# A helical minibinder for a bacterial DUF4296 protein

The target is a bacterial DUF4296 domain-containing protein, and the sequence used here may represent just one domain. Its binding site is almost entirely helical, combining methionines, phenylalanines and aliphatic residues with several charged and polar side chains.

Target sequence: MFQEFFLKKMLQSKGVSADQIDFFLDLIKKNPDLFQKIASEIEQKMKSEGKSEMQAAQEVMGKYKDDLAKIASK

Starting minibinder, 72 residues: SSKKIKEIKEIEEENNTIFNDVKEEIIEAAEEMEEEDEEELERMVRQLILEAALIIALIYLIKVEKVLKAED

Structure prediction before any mutation:
Amino acid sequence: MFQEFFLKKMLQSKGVSADQIDFFLDLIKKNPDLFQKIASEIEQKMKSEGKSEMQAAQEVMGKYKDDLAKIASK
Amino acid sequence: SSKKIKEIKEIEEENNTIFNDVKEEIIEAAEEMEEEDEEELERMVRQLILEAALIIALIYLIKVEKVLKAED
């Protein structure tokens, strides 16, 4: 299970707003199938292309940009 | 344009710094744990790092979208 409390505190300490963190955590929780697919593609891209976590995550998120915009506007 | 590319690259670098700092803090916290099941600890660490990457990548998308929509 994710430890959202630790993650939120760490991100806030780096200057990320609590409102953004809460918004994205809620988005992930409400759309578990989509983000499981995104997470699997990130891991696969890291393995097959040798990319870092952040490089892979940014590229996969770009692929799902339109899908993400739709769920964020609900 | 080269201005937008530079701004996007700066966003990437900032987000990479944030992610690396958070990743290091997760690893340090895990090293302080007295979890005897090393496989379970590694799984927990991997999941936390991946969730951090997801959130930071979502922030990246919003910032890049704003740069691409800006008129320069």
């Amino acid at each position: 299970m994710f430890q959202e409390f630790f993650l939120k505190k760490m991100l806030q300490s780096k200057g990320v707003s609590a409102d953004q963190i809460d918004f994205f955590l809620d988005l992930i929780k409400k759309n578990p199938d989509l983000f499981q697919k995104i997470a699997s593609e990130i891991e696969q891209k890291m393995k097959s292309e040798g990319k870092s976590e952040m490089q892979a995550a940014q590229e996969v998120m770009g692929k799902y940009k339109d899908d993400l915009a739709k769920i964020a506007s609900k | 344009s080269s201005k937008k590319i530079k701004e996007i690259k700066e966003i990437e670098e900032e987000n990479n710094t944030i992610f690396n700092d958070v990743k290091e803090e997760i690893i340090e916290a895990a090293e302080e744990m007295e979890e005897e099941d090393e496989e379970e600890l590694e799984r927990m660490v991997r999941q936390l790092i991946l969730e951090a990457a997801l959130i930071i990548a979502l922030i990246y998308l919003i910032k890049v979208e704003k740069v691409l929509k800006a008129e320069d």

All structures and binding outcomes described here are computational estimates, and none has been measured. Each variant is made from the template, meaning the best design so far, and compared with it.

## Hydrophobic contacts along the two binder helices

L50R replaces a leucine on binder helix 2 that rests against target Ala39, Ile42 and Glu43. For the binder in complex with the target, this is predicted to be an affinity-enhancing change, and it enters the template. Arg50 keeps only the Ala39 contact. Binder Leu54 gains target Ile28, while binder Ala53 takes over from Lys23 and Ile49 at target Glu53, at the cost of a salt bridge. A positive charge probably suits the neighbourhood of target Glu43, although no salt bridge to it appears at this stage.

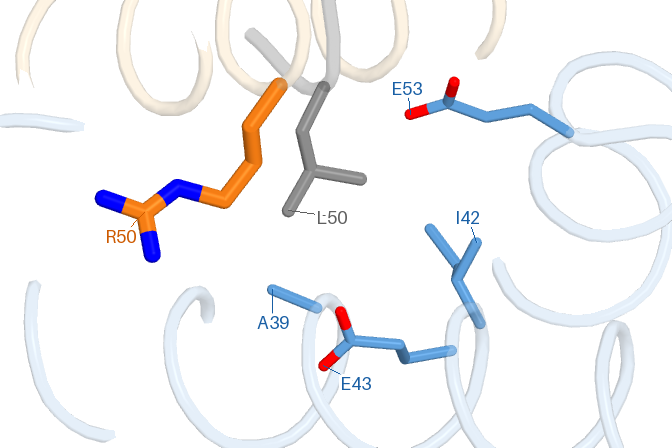
L50R beside target Ala39, Ile42, Glu43 and Glu53, with the old side chain gray, the new one orange and target residues blue. Dashes in these pictures mark polar contacts in a single prediction; the description keeps to bonds found in a majority of the models.

I59M and L61S alter helix 2, where Ile59 contacts target Val16 and Phe24, and Leu61 contacts target Met61. Against the target, the pair makes for a far worse predicted binder. Met59 keeps both partners, but Ser61 hardly reaches Met61. Lost hydrophobic cover is a plausible cause, although the more flexible methionine may also contribute.

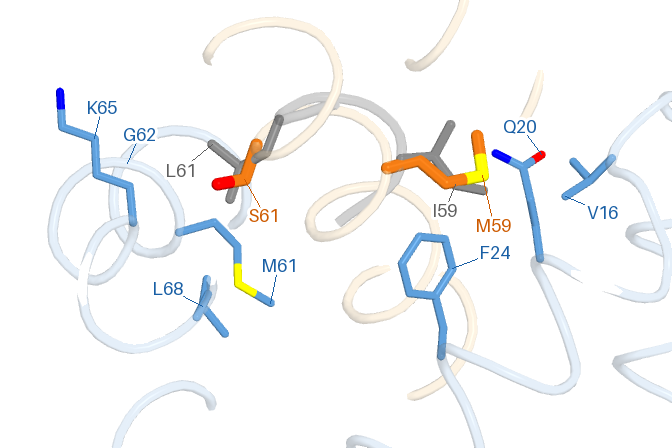
I59M and L61S with target Val16, Phe24, Met61 and their neighbours.

On helix 1, E12L changes a residue that grazes target Gln58, and V22I one that lies loosely against target Leu7, Met10, Leu11 and Lys14. Relative to the template, predicted binding deteriorates. Leu12 remains peripheral, while Ile22 settles against Met10, Leu11 and Lys14. These closer contacts do not explain the loss.

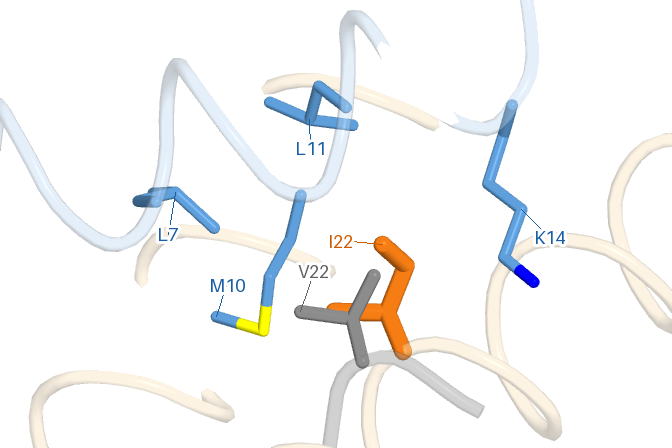
V22I with target Leu7, Met10, Leu11 and Lys14.

N16T replaces a helix 1 asparagine lying against target Met54. In the modelled complex, the mutation is affinity-neutral and is not retained. Thr16 only brushes Met54, which suggests that close packing here is dispensable.

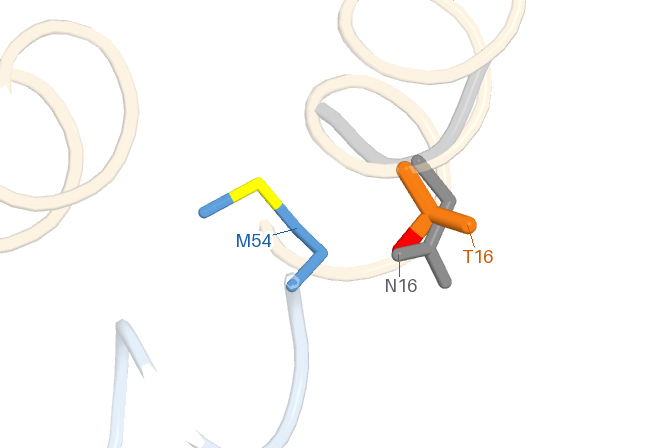
N16T beside target Met54.

N15S and I26Q change two helix 1 residues: Asn15, hydrogen-bonded to target Gln58, and Ile26, in contact with target Met10. Together they make for a far worse binder in the prediction. The variant cannot be placed reliably on the target, so its contacts are unknown. A polar glutamine may suit Met10 poorly, or serine may fail to keep the hydrogen bond.

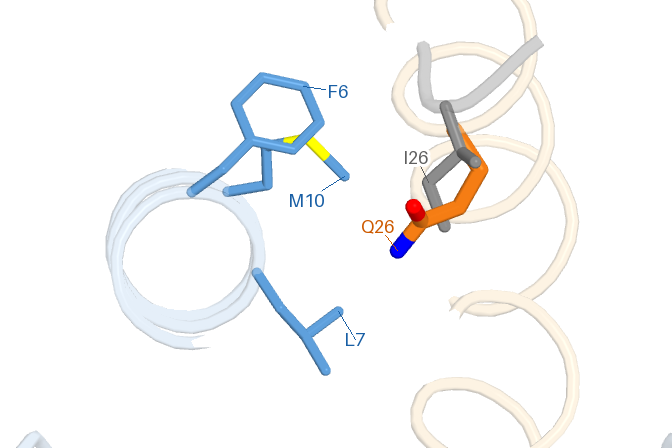
I26Q, superimposed on the template's pose, with target Phe6, Leu7 and Met10.

I26E and L61R put charges where binder Ile26 meets target Met10 and binder Leu61 meets target Met61. Compared with the template, computed binding deteriorates sharply, again without a dependable arrangement of the complex. Both methionines probably prefer nonpolar partners, in keeping with the earlier Gln26 and Ser61 variants, though none isolates either position.

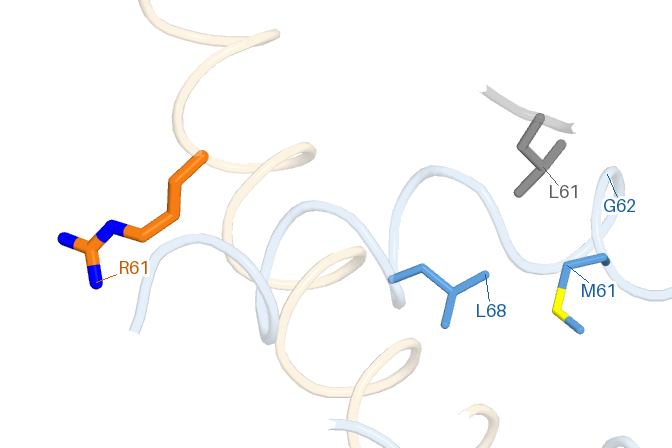
L61R, superimposed on the template's pose, with target Met61, Gly62 and Leu68.

## The periphery and the central nonpolar surface

E12Q removes a binder charge at the fringe of target Gln58, and E71P alters a terminal loop residue with no lasting target contact. The combination is predicted to be affinity-neutral and is set aside. Gln12 still only grazes Gln58 and Pro71 finds no partner, so both probably contribute little.

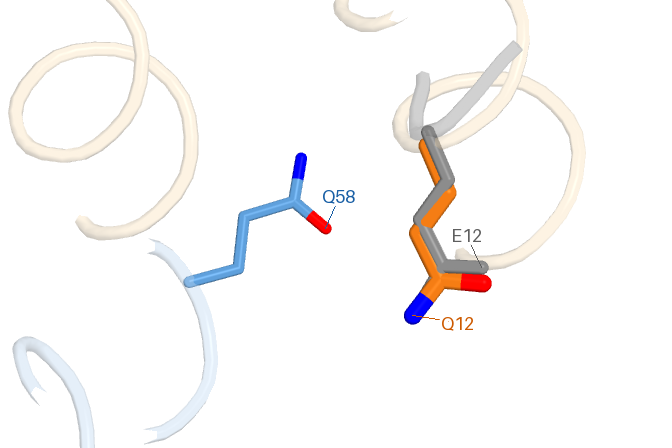
E12Q beside target Gln58.

L54W and L58D alter the middle of helix 2. Leu54 touches target Ile28 and Met61, while Leu58 sits among target Phe24, Phe35, Met61 and Leu68. The pair makes for an essentially unchanged predicted binder, and the template keeps its leucines. Trp54 spreads across target Phe24, Ile28, Phe35, Ile38, Ala39 and Met61, whereas Asp58 retains only Phe24. Binder Leu61 gains target Gly62, and binder Ile59 loses Phe24. The large indole may compensate for a carboxylate on a hydrophobic surface, so neither mutation can be assumed neutral alone.

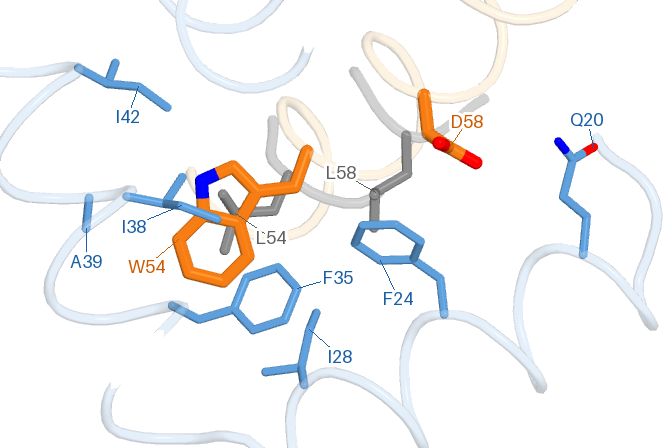
L54W and L58D with target Gln20, Phe24, Ile28, Phe35, Ile38, Ala39 and Ile42.

T17E changes a helix 1 residue that has no consistent partner on the target. Relative to the template, expected binding persists about unchanged, and Thr17 stays. Glu17 is similarly unengaged, presumably leaving its charge in solvent.

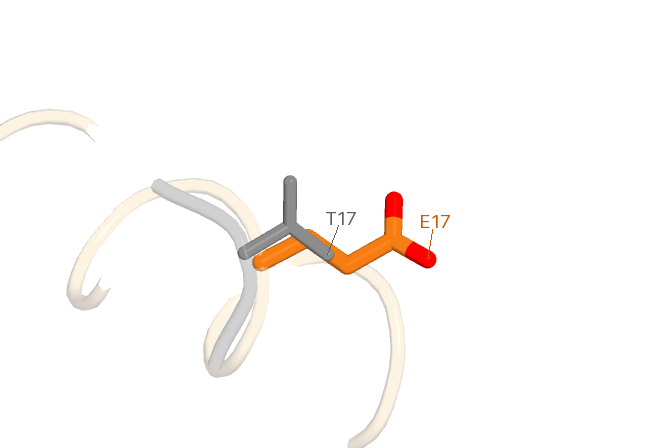
T17E, with no target residue near enough to be drawn.

F19S removes a helix 1 ring lying on target Glu53 and Met54, while A52K enlarges a helix 2 residue just within reach of target Leu7. The predicted effect is strongly affinity-reducing, and no trustworthy binding geometry emerges. Lost aromatic packing, a lysine crowded against a nonpolar surface, or both could be responsible.

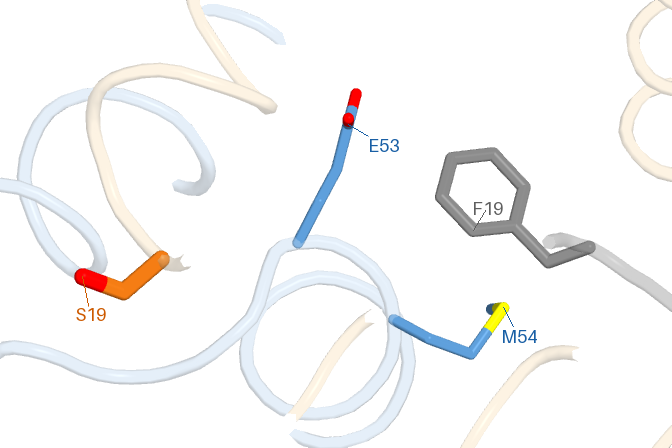
F19S, superimposed on the template's pose, with target Glu53 and Met54.

## Around target Gln58 and the acidic edges

E12L and N15Q both lie near target Gln58, which binder Glu12 skims and binder Asn15 engages through a hydrogen bond. Against the target, they make for a worse predicted binder. Both new side chains lie against Gln58, and Gln15 keeps the hydrogen bond while reaching target Met54. However, binder Leu54, Ile55 and Ala57 lose target Ile28, Phe24 and Ala57, respectively. The new helix 1 packing may unseat helix 2. Since E12L also appeared in an earlier unfavourable pair, the longer Gln15 cannot take sole blame.

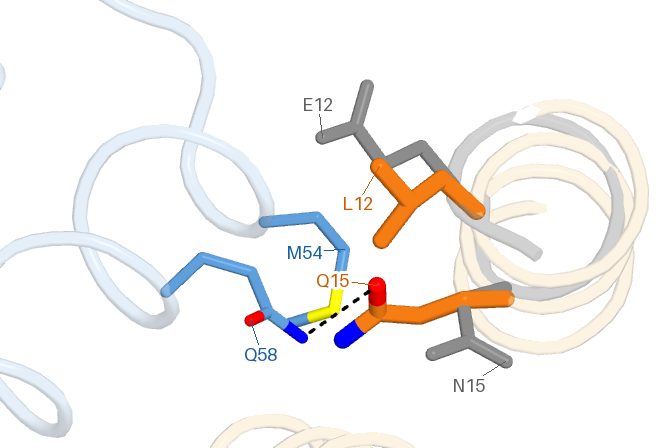
N15Q and E12L with target Met54 and Gln58.

R50P replaces the binder arginine resting on target Ala39. Relative to the template, modelled binding deteriorates. Pro50 makes only glancing contact with target Glu53, and binder Ala57 loses target Gln58. Proline removes both the positive charge and a backbone hydrogen-bond donor, and may distort helix 2.

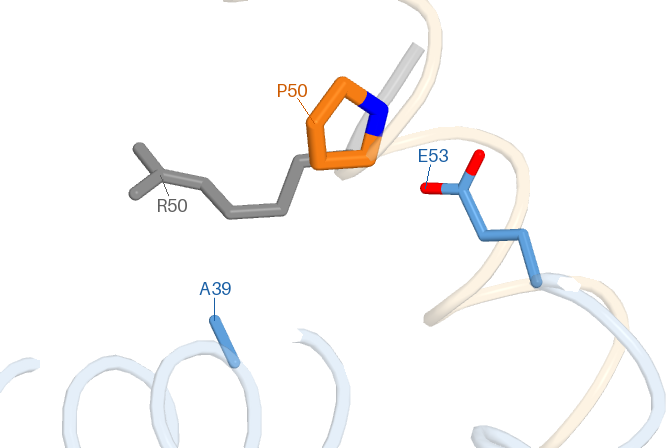
R50P with target Ala39 and Glu53.

E51L replaces a helix 2 glutamate close to the like charge of target Glu4. In the complex, it is computed to be affinity-neutral and is not carried forward. Leu51 removes the apparent repulsion and meets target Leu7, Leu25 and Ile28, so the contacts leave the lack of benefit unexplained.

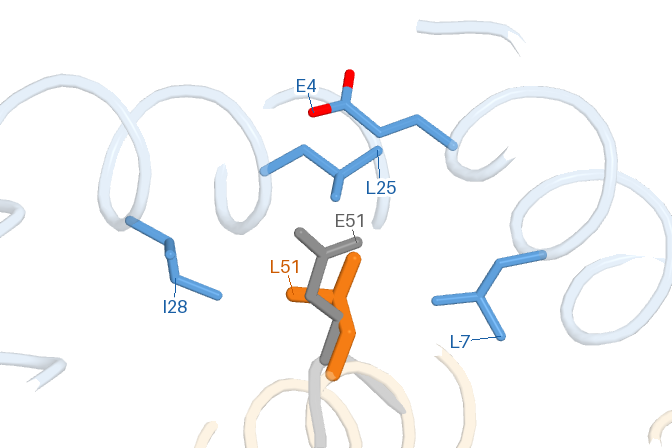
E51L with target Glu4, Leu7, Leu25 and Ile28.

D21E lengthens the helix 1 aspartate salt-bridged to target Lys14, and A57Q enlarges a helix 2 alanine set against target Ala57, Gln58 and Met61. The pair is expected to make a worse binder. Both positions keep their partners, and binder Tyr60 gains a hydrogen bond to Gln58, but binder Leu61 loses Met61. Glutamine may be too bulky where the helices approach closely, although a cost from D21E cannot be excluded.

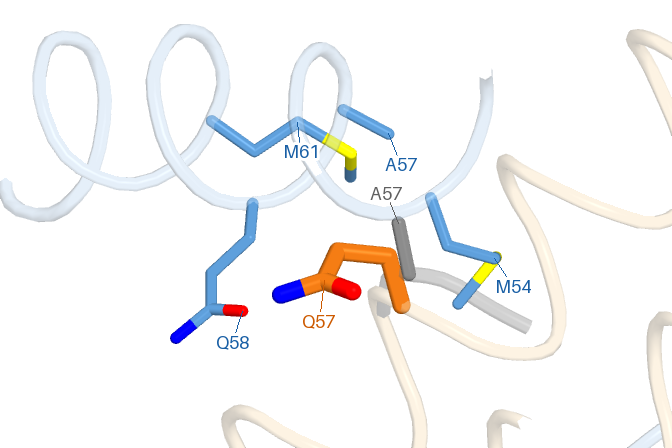
A57Q with target Met54, Ala57, Gln58 and Met61.

N15T and N16S replace the helix 1 asparagines that hydrogen-bond to target Gln58 and touch target Met54, respectively. Relative to the template, predicted binding improves, and both mutations are carried forward. Thr15 preserves the hydrogen bond, Ser16 lightly brushes Met54 and Gln58, and binder Glu12 gains a backbone hydrogen bond with Gln58. Meanwhile, binder Leu54 loses target Met61 and binder Ala57 loses Gln58. The shorter side chains may let helix 1 settle more favourably, but their separate contributions are unresolved.

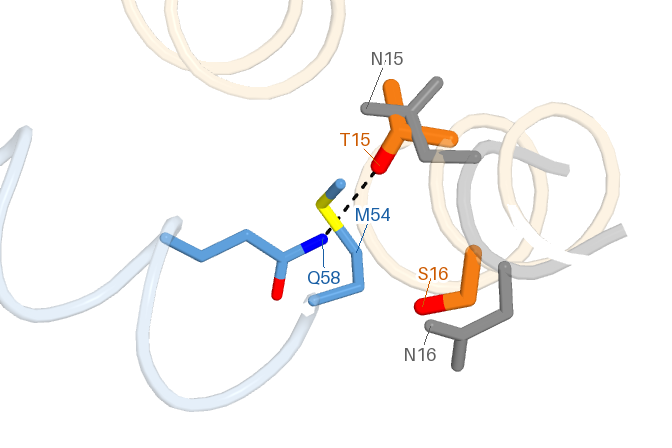
N15T and N16S with target Met54 and Gln58.

I56V and A57G trim helix 2, where Ile56 contacts target Leu11 and Met54, and Ala57 contacts target Ala57 and Met61. The variant is predicted to be affinity-neutral and is not adopted. Val56 retains only Met54, and Gly57 scarcely reaches Met54 and Met61. New contacts from binder Glu12 to target Gln58 and from binder Leu61 to target Leu68 may offset these losses.

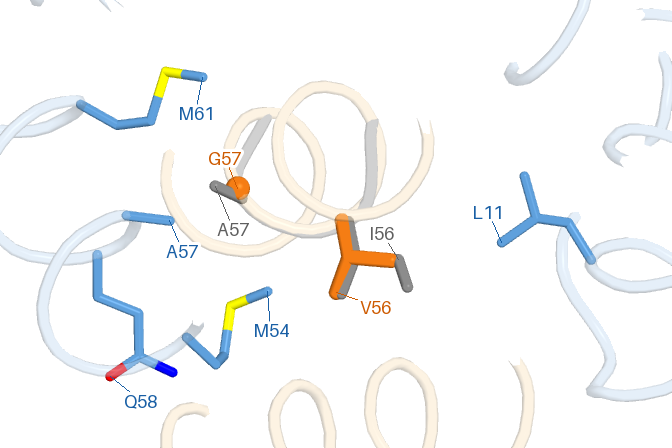
A57G and I56V with target Leu11, Met54, Ala57, Gln58 and Met61.

Q47E adds a charge at a helix 2 position without a stable target contact. It makes for a practically unchanged predicted binder, and the template keeps Gln47. Glu47 also lacks a partner, which probably explains the tolerance.

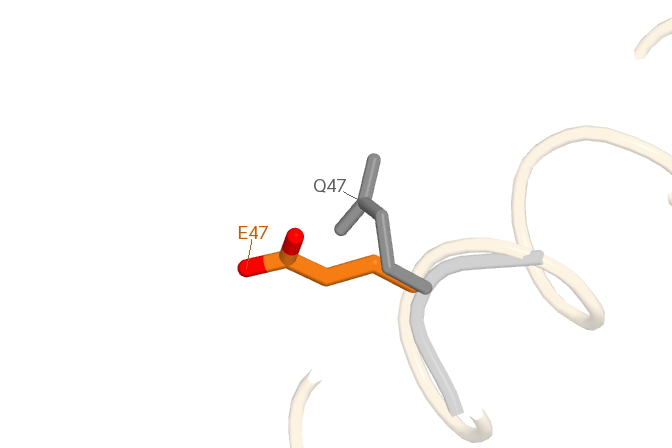
Q47E, with no target residue near enough to be drawn.

## The interface as a whole

The best design combines L50R, N15T and N16S. It is predicted to bind far better than the starting design, and its interface is modelled with confidence.

Final sequence: SSKKIKEIKEIEEETSTIFNDVKEEIIEAAEEMEEEDEEELERMVRQLIREAALIIALIYLIKVEKVLKAED

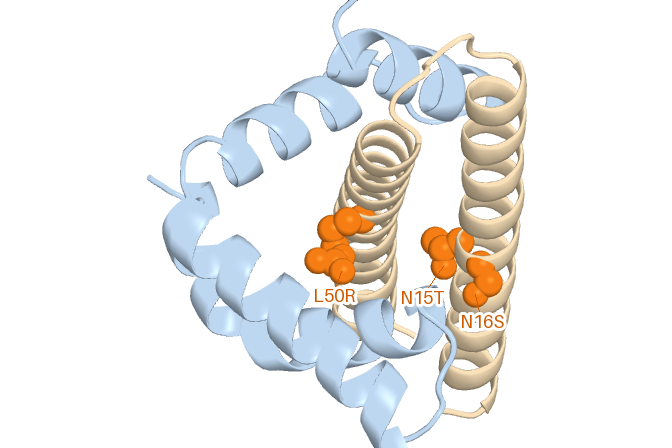
The final complex, with the target pale blue, the binder pale orange and side chains that differ from the start as orange spheres.

The predictions favour a hydrophobic face on binder helix 2. Leu54, Ile55, Leu58, Ile59 and Ile62 cover the surface around target Phe24, Ile28 and Phe35, while binder Leu61 lies on target Met61. A small residue at binder position 57 appears to suit the close approach of the helices. On helix 1, the favoured designs keep aromatic Phe19 against target Met54 and aliphatic Ile26 against target Met10, although the evidence for these preferences comes from paired mutations.

Around this core, the predictions favour complementary polar groups. Binder Arg50, the only individually isolated gain, forms a salt bridge with target Glu43 in the final model. Binder Asp21 and Glu25 pair with target Lys14, and binder Glu65 with target Lys65. Near target Gln58, the preferred binder combination is the short, hydroxyl-bearing Thr15 and Ser16.

The predictions argue against proline at binder position 50 and, less directly, against polar or charged replacements at 19, 26 and 61, lysine at 52, leucine at 12 and glutamine at 15 or 57. Additional contacts alone do not reliably improve predicted binding: the favoured design preserves its nonpolar core and adjusts the charge and size of the side chains around it.